# Tuning an antibody Fv against an Asgard lipoate–protein ligase

The target was a lipoate–protein ligase from the Asgard group, possibly just one domain of it: MKTARVRTKKGVIEVELLLSEGKIEQISLTGDFFVYPEDSLEQFENSLIGVPINKEALSEVIAAFYSKQQFLTPGITVEDWVTVIFQAANS

The starting binder was an antibody Fv: VH: QVQLQESGPGLVKPSETLSVTCTVSGGSVDDDAYLWGWIRQPPGKGLEWIGSIVVEESTVYNPSLKSRVTISVDTSKNQFSLKLSSVTAADTAVYYCAREGNGYKFTFRGPQSVYEIHWGQGTLVTVSS VL: DIQMTQSPSTLSASVGDSVTITCRASQSIRSRLAWYQQKPGKAPKLLIYKASNLQSGVPSRFSGSGSGTEFTLTISSLQPDDFATYYCQQSYGFPFTFGQGTKLEIK

In silico complex, binder last:
Amino acid sequence: MKTARVRTKKGVIEVELLLSEGKIEQISLTGDFFVYPEDSLEQFENSLIGVPINKEALSEVIAAFYSKQQFLTPGITVEDWVTVIFQAANS
Amino acid sequence: QVQLQESGPGLVKPSETLSVTCTVSGGSVDDDAYLWGWIRQPPGKGLEWIGSIVVEESTVYNPSLKSRVTISVDTSKNQFSLKLSSVTAADTAVYYCAREGNGYKFTFRGPQSVYEIHWGQGTLVTVSS
Amino acid sequence: DIQMTQSPSTLSASVGDSVTITCRASQSIRSRLAWYQQKPGKAPKLLIYKASNLQSGVPSRFSGSGSGTEFTLTISSLQPDDFATYYCQQSYGFPFTFGQGTKLEIK
Repeated sequence: MKTARVRTKKGVIEVELLLSEGKIEQISLTGDFFVYPEDSLEQFENSLIGVPINKEALSEVIAAFYSKQQFLTPGITVEDWVTVIFQAANS
Repeated sequence: QVQLQESGPGLVKPSETLSVTCTVSGGSVDDDAYLWGWIRQPPGKGLEWIGSIVVEESTVYNPSLKSRVTISVDTSKNQFSLKLSSVTAADTAVYYCAREGNGYKFTFRGPQSVYEIHWGQGTLVTVSS
Repeated sequence: DIQMTQSPSTLSASVGDSVTITCRASQSIRSRLAWYQQKPGKAPKLLIYKASNLQSGVPSRFSGSGSGTEFTLTISSLQPDDFATYYCQQSYGFPFTFGQGTKLEIK
């Protein structure tokens, strides 16, 4: 499992990442932040399974999740998630 | 300790706009990642979530009320407010404000899931001619 | 919307009894359920969060269980202070929704 941590405007996000053939096989998102509603983070993790480690692909999937879901993550941007995932992939 | 106190008009005429304000002390509306919400309870009945706001980011409304409801924040007064337009007698209720936190916090054992909520005492608003 | 249905609507019991209140969700909410106690003229008081976690300051005679679609609140050895109305609430998805309530009355 690869890990990384990124400071956000209002907190910290942390990732544990397992890759298979350059794609996300397992991902766990934790840290010091708030998220609403309670189960949306798990849905978000699931949406990332199978996504290649590519900044454009990650940005597209993550932005789509925010646009399709009532997913509130105060002080955390799409770029923050992309950064932490990419940093973990290269750790 | 955070404290929330509602203030409102007591009486609103049908078709007008109902307005309730929540004054926050012991915490700040603009420095926190909390969900600042409104819940109502018609006399003798159950609870209905109206909507909530993450300050400077987003607002989420109950779809049943979305067309008539606005939640706003006044950071200079440390307040957030509810406006409900075109009211009828069905909008008579005790209106509660609340601050909710859900997520993760670092502890000496790593990130731990957390949940907290604080309610105001409620204020009755009656819709009547 | 996720509907929450409580049963019974009214429950009569005596001091010292044990009672169980049931809450059912219209779809799985995993363990994302809270239980509240409310007394007349007061705001709801959180008792249990995430189905089974006892809120700080709440007596241990209160307990919660369940996951998925069926949840229970158990109050053992009822005290006079426990006669109130109880609500479940899901926080699994927006809009947040409450059960219709269970009034626990003294027999």

The site comprised a strand region around Phe33–Val35, a loop bearing Tyr36, Pro37 and Glu38, a helix with Asp39, Leu41 and Glu42, and a loop containing Leu72 and Pro74. CDR-H3 lay along the strand, while VL faced the acidic residues.

Numbering is sequential along each chain; binder residues are marked VH or VL, and unmarked residues are the target's. Every structure and binding effect here was computed, not measured.

## 1. VH p.Phe106Val

VH Phe106 lay against Arg5, Val12, Gly31 and Asp32. The mutation had no clear predicted effect on binding, so the starting Fv remained the working design. Valine met Thr30, Phe33 and Leu41 and paired with the Phe33 backbone, while VH Tyr104 took over the Val35 hydrogen bond from VH Asn102. Gains and losses apparently balanced.

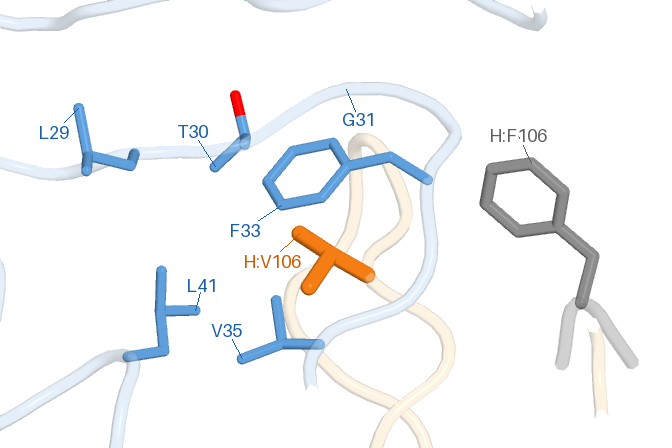
VH p.Phe106Val near Thr30, Phe33 and Leu41, with the old side chain gray, the new one orange and target residues blue. The close-ups each come from a single predicted structure, whose polar contacts are dashed; only those that persist from model to model count as bonds in the text.

## 2. VH p.Gly101Asp / VL p.Ser91Thr

VH Gly101 grazed Phe34 and Tyr36, and VL Ser91 made a backbone hydrogen bond with Glu38. The pair loosened the modelled grip and was dropped. The pose shifted, VL Thr91 had no steady contact, and CDR-H1 lost packing against Phe34. Either larger side chain might have displaced the loops.

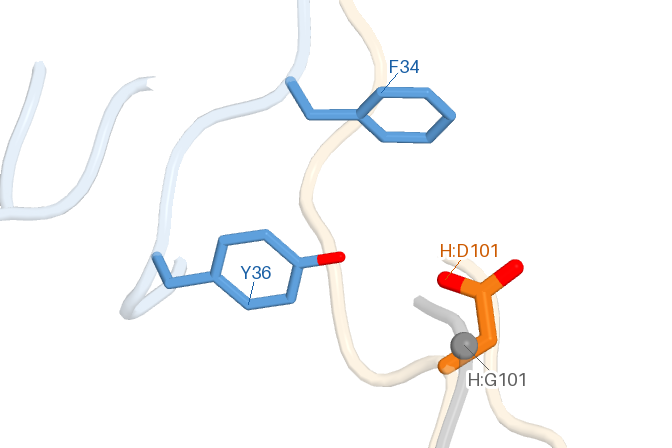
VH p.Gly101Asp beside Phe34 and Tyr36.

## 3. VH p.Leu35Phe

VH Leu35 rested against Tyr36. With phenylalanine, predicted affinity fell below the working design's. No reliable pose emerged, so crowding by the rigid ring is only a guess.

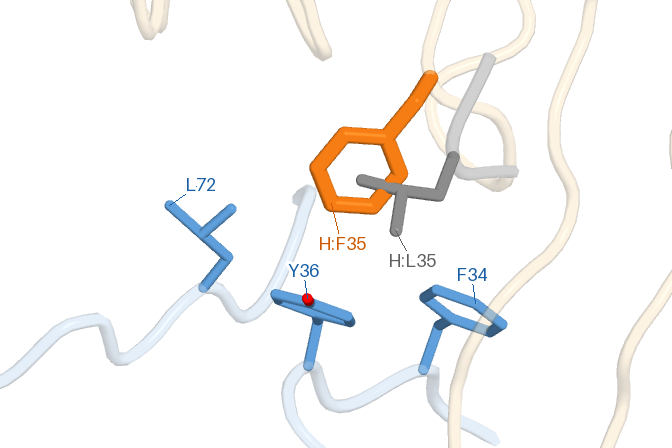
VH p.Leu35Phe near Phe34, Tyr36 and Leu72.

## 4. VH p.Tyr104Leu / VL p.Arg32Lys/p.Tyr92Gly

VH Tyr104 contacted Thr30, Phe33 and Leu41, VL Arg32 touched Glu38, and VL Tyr92 hydrogen-bonded to Asp39. The predicted net effect was neutral, and none was kept. VH Leu104 paired with the Val35 backbone and VL Lys32 formed a salt bridge with Glu38, perhaps offsetting the Asp39 hold that glycine gave up.

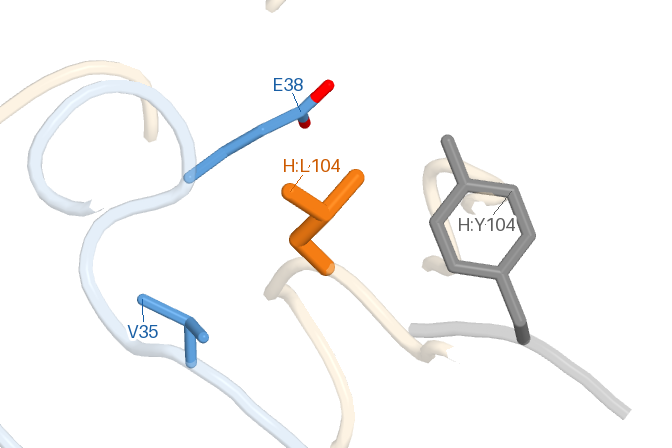
VH p.Tyr104Leu beside Val35 and Glu38.

## 5. VH p.Leu35Met/p.Pro111Leu / VL p.Tyr92Arg

VH Leu35, VH Pro111 and VL Tyr92 touched Tyr36, Thr30 and Asp39, respectively. Replacing them greatly weakened the modelled grip. The mutant could not be placed confidently, leaving the cause unresolved.

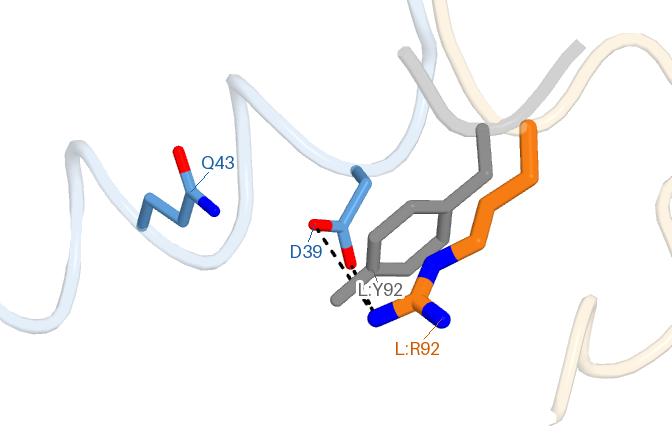
VL p.Tyr92Arg near Asp39 and Gln43.

## 6. VH p.Gly101Tyr

VH Gly101 only brushed Phe34 and Tyr36. Tyrosine put predicted affinity below the working design's, with no dependable pose. Together with mutant 2, this suggested little room for a side chain here.

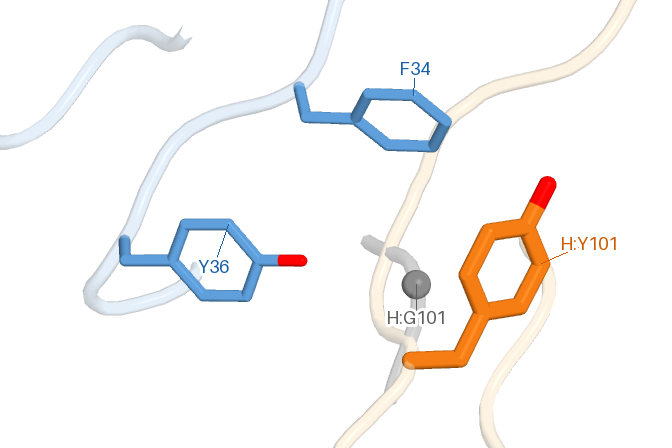
VH p.Gly101Tyr beside Phe34 and Tyr36.

## 7. VH p.Tyr104His / VL p.Phe94Thr

VH Tyr104 lay along the strand at Phe33, and VL Phe94 nestled among Tyr36, Pro37, Gln70 and Leu72. The predicted effect was strongly unfavorable, and the pose was uncertain. Two large rings had become smaller polar groups, plausibly sacrificing buried hydrophobic surface.

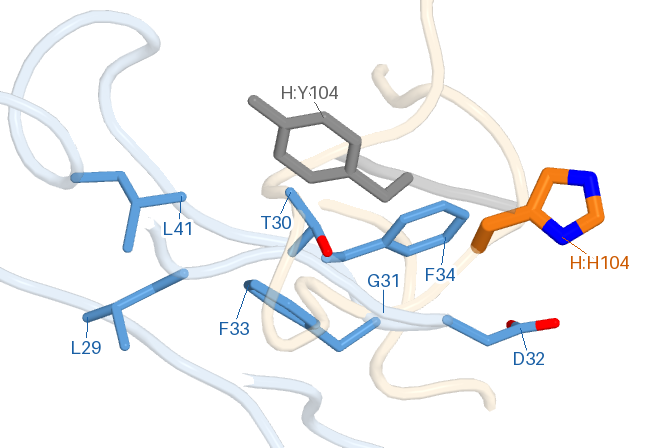
VH p.Tyr104His, overlaid on the earlier pose, near Thr30, Phe33 and Leu41.

## 8. VH p.Tyr104Leu/p.Pro111Arg / VL p.Tyr92Phe

VH Tyr104 contacted Thr30, Phe33 and Leu41, VH Pro111 met Thr30, and VL Tyr92 held Asp39. These mutations greatly tightened the modelled grip, making this the working design.

In a shifted pose, VH Leu104 paired with the Val35 backbone and VH Phe106 with that of Phe33. VH Leu104 and VH Arg111 both reached Leu41, while VL Phe92 made backbone hydrogen bonds with Glu38 and Asp39. Similar strand pairing had brought no gain in mutants 1 and 2, so the added contacts may have mattered, though no single mutation can be credited.

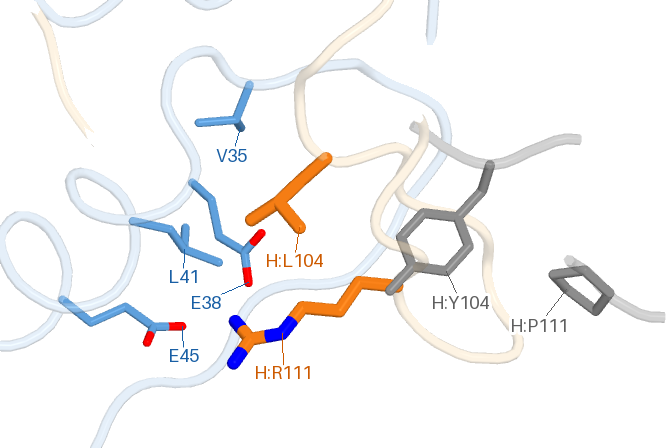
VH p.Tyr104Leu/p.Pro111Arg near Val35, Glu38, Leu41 and Glu45.

## 9. VH p.Leu35Lys/p.Phe108Thr/p.Arg111Leu

VH Leu35 touched Tyr36, VH Phe108 covered Arg5, Val12, Glu14 and Gly31, and VH Arg111 leaned on Leu41. Predicted affinity dropped far below the working design's. No trustworthy pose was found; burying a lysine or losing the ring could each have contributed.

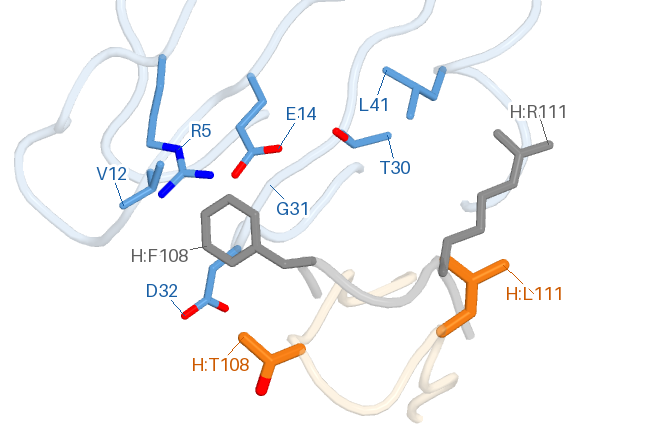
VH p.Phe108Thr/p.Arg111Leu near Arg5, Val12, Glu14 and Leu41.

## 10. VH p.Thr107His

VH Thr107 made a backbone hydrogen bond with Gly31. Histidine had an unfavorable predicted effect. It merely skimmed Gly31 and Asp32 and lost that bond, suggesting that a bulky ring fitted poorly, despite new contacts elsewhere.

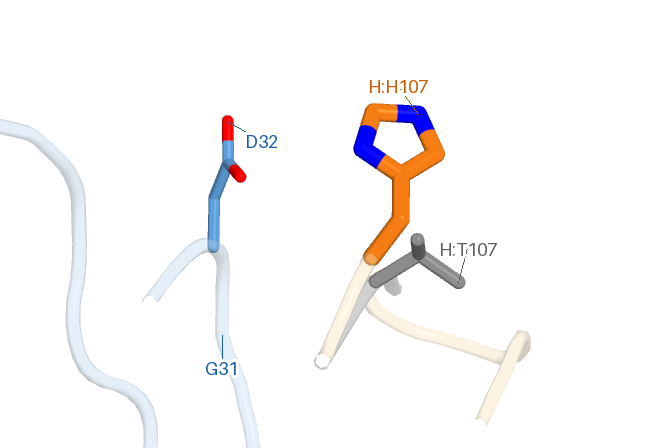
VH p.Thr107His beside Gly31 and Asp32.

## 11. VH p.Phe106Val

VH Phe106 now sat among Leu29, Phe33, Val35 and Leu41. This time valine tightened the modelled grip and joined the working design. It kept the Phe33 backbone pairing and met Thr30 and Leu41, while VH Arg111 gained a hydrogen bond to the Leu29 backbone. The compact, strand-favoring side chain may have made room for that arginine, which mutant 1 lacked.

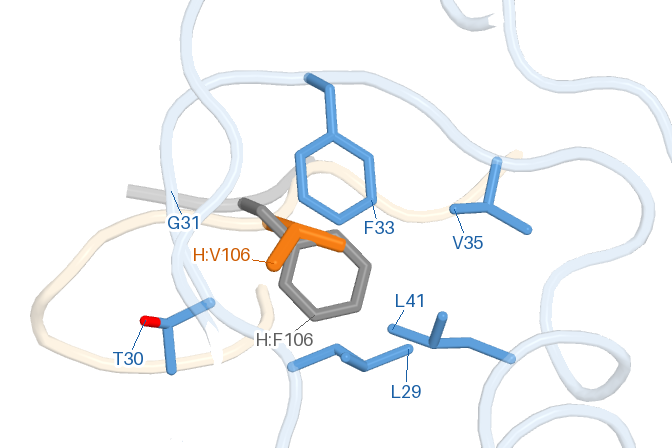
VH p.Phe106Val near Leu29, Thr30, Phe33 and Leu41.

## 12. VH p.Val55Gly/p.Leu104Tyr

VH Val55 had no steady contact, whereas VH Leu104 touched Val35, Glu38 and Leu41. Predicted affinity slipped below the working design's. Tyrosine kept the Val35 backbone bond but lost Leu41, and the salt bridge from VH Glu56 to Lys9 disappeared. Either loss might have contributed.

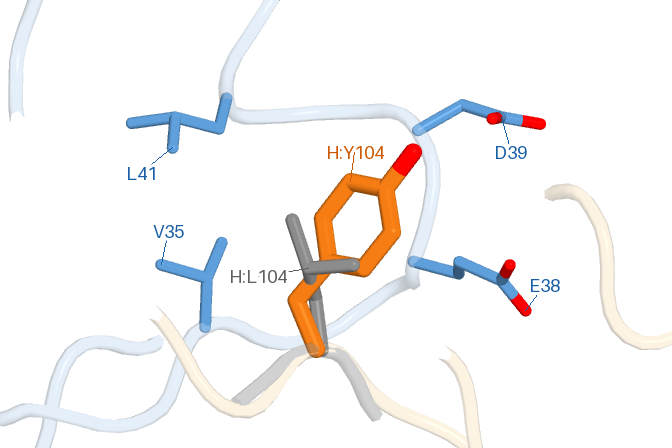
VH p.Leu104Tyr near Val35, Glu38 and Leu41.

## 13. VH p.Tyr115Phe

VH Tyr115 made no lasting target contact. The predicted effect was negligible, and the mutation was not kept. Phenylalanine also stayed clear, so the hydroxyl probably contributed little.

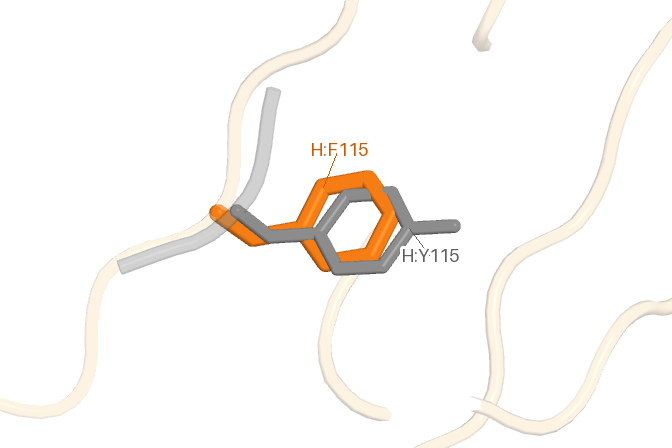
VH p.Tyr115Phe, with no target residue close enough to draw.

## 14. VH p.Val106Thr / VL p.Phe94Leu

VH Val106 contacted Thr30, Phe33 and Leu41; VL Phe94 contacted Tyr36, Pro37, Gln70 and Leu72. The pair greatly loosened the modelled grip. Threonine added a hydrogen bond to the Phe33 backbone but lost Thr30 and Leu41, while leucine lost Tyr36 and Leu72. Extra hydrogen bonding apparently could not replace the nonpolar packing.

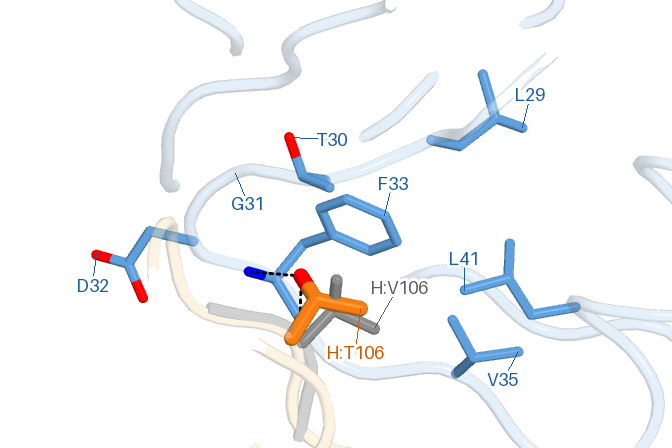
VH p.Val106Thr near Thr30, Phe33 and Leu41.

## 15. VH p.Ser58Asp

VH Ser58 lay at the fringe, near Leu72. Predicted affinity stayed level, so the working design was unchanged. Aspartate was equally peripheral, its charge probably left in solvent.

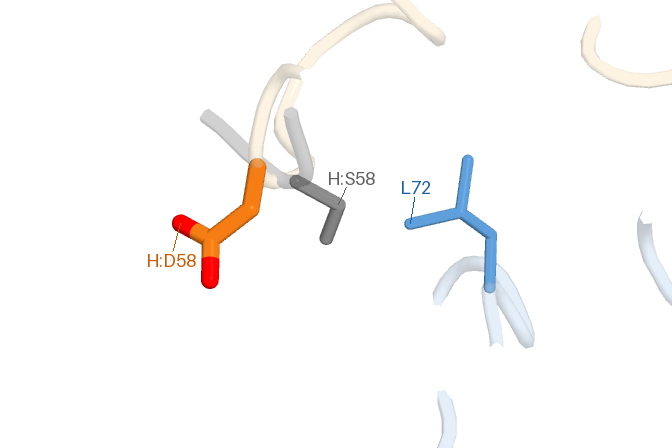
VH p.Ser58Asp beside Leu72.

## 16. VH p.Asn102Thr

VH Asn102 by now only grazed Tyr36 and Glu38. Threonine's predicted effect was unfavorable. Its contacts were just as faint and did not explain the decline.

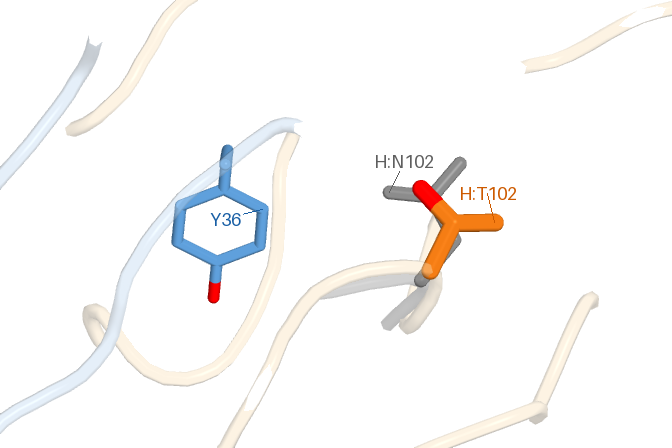
VH p.Asn102Thr beside Tyr36.

## 17. VH p.Val55Gly/p.Thr107Ser

VH Val55 had no steady partner, and VH Thr107 now only brushed Thr30 and Gly31. The modelled grip tightened, and both mutations entered the working design. Neither gained substantial contact, so the reason is unclear. The Lys9 salt bridge vanished again, hinting that the tyrosine had been the liability in mutant 12.

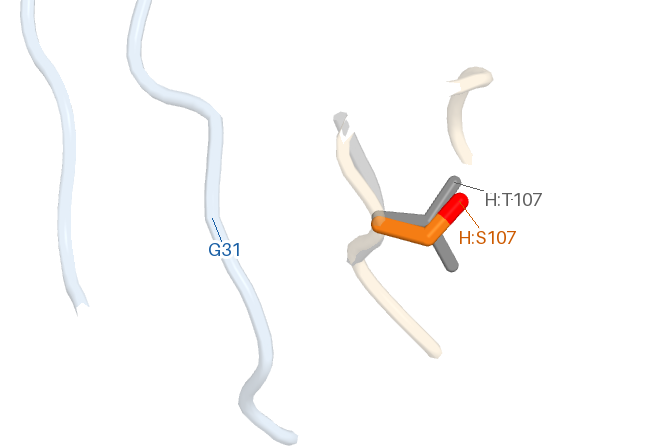
VH p.Thr107Ser beside Gly31.

## 18. VH p.Asn102Val / VL p.Arg32Asn

VH Asn102 skimmed Tyr36 and Glu38, while VL Arg32 formed salt bridges with Glu38 and Asp39. Predicted affinity matched the working design's, and neither mutation was kept. Valine stayed marginal and VL Asn32 hydrogen-bonded to Asp39, suggesting that a neutral polar group could serve here.

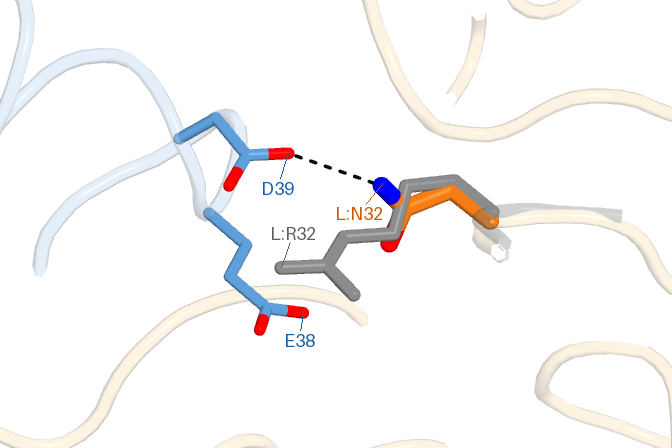
VL p.Arg32Asn beside Glu38 and Asp39.

## The final design

The best design was mutant 17: VH: QVQLQESGPGLVKPSETLSVTCTVSGGSVDDDAYLWGWIRQPPGKGLEWIGSIVGEESTVYNPSLKSRVTISVDTSKNQFSLKLSSVTAADTAVYYCAREGNGLKVSFRGRQSVYEIHWGQGTLVTVSS VL: DIQMTQSPSTLSASVGDSVTITCRASQSIRSRLAWYQQKPGKAPKLLIYKASNLQSGVPSRFSGSGSGTEFTLTISSLQPDDFATYYCQQSFGFPFTFGQGTKLEIK

It carried VH p.Val55Gly/p.Tyr104Leu/p.Phe106Val/p.Thr107Ser/p.Pro111Arg and VL p.Tyr92Phe. Its interface was confidently modelled, and its predicted binding far exceeded the starting Fv's.

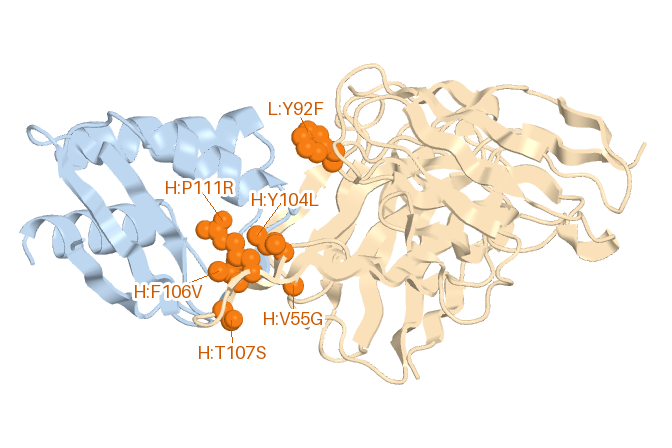
The final complex, with the target pale blue, the binder pale orange and mutated side chains as orange spheres.

## What the predictions favor

The predictions favor a CDR-H3 whose backbone pairs with Val35, Phe33 and Gly31 through VH 104, 106 and 108. The best combination placed aliphatic VH Leu104 and VH Val106 against Leu41, aromatic VH Phe108 over Val12, and VH Arg111 within reach of Leu29 and Glu45.

Around Tyr36, Pro37 and Leu72, they favor keeping hydrophobic VH Leu35 and aromatic VL Phe94. Near the acidic Glu38, Asp39 and Glu42, VL Arg30 and VL Arg32 supplied complementary charge, although the latter seemed replaceable, and VL Phe92 lay against Asp39.

They argue against added bulk at VH 101 or 107, against replacing VH Leu35, and against shrinking VL Phe94 or making VH 106 polar. Those last two warnings rest only on combined mutations.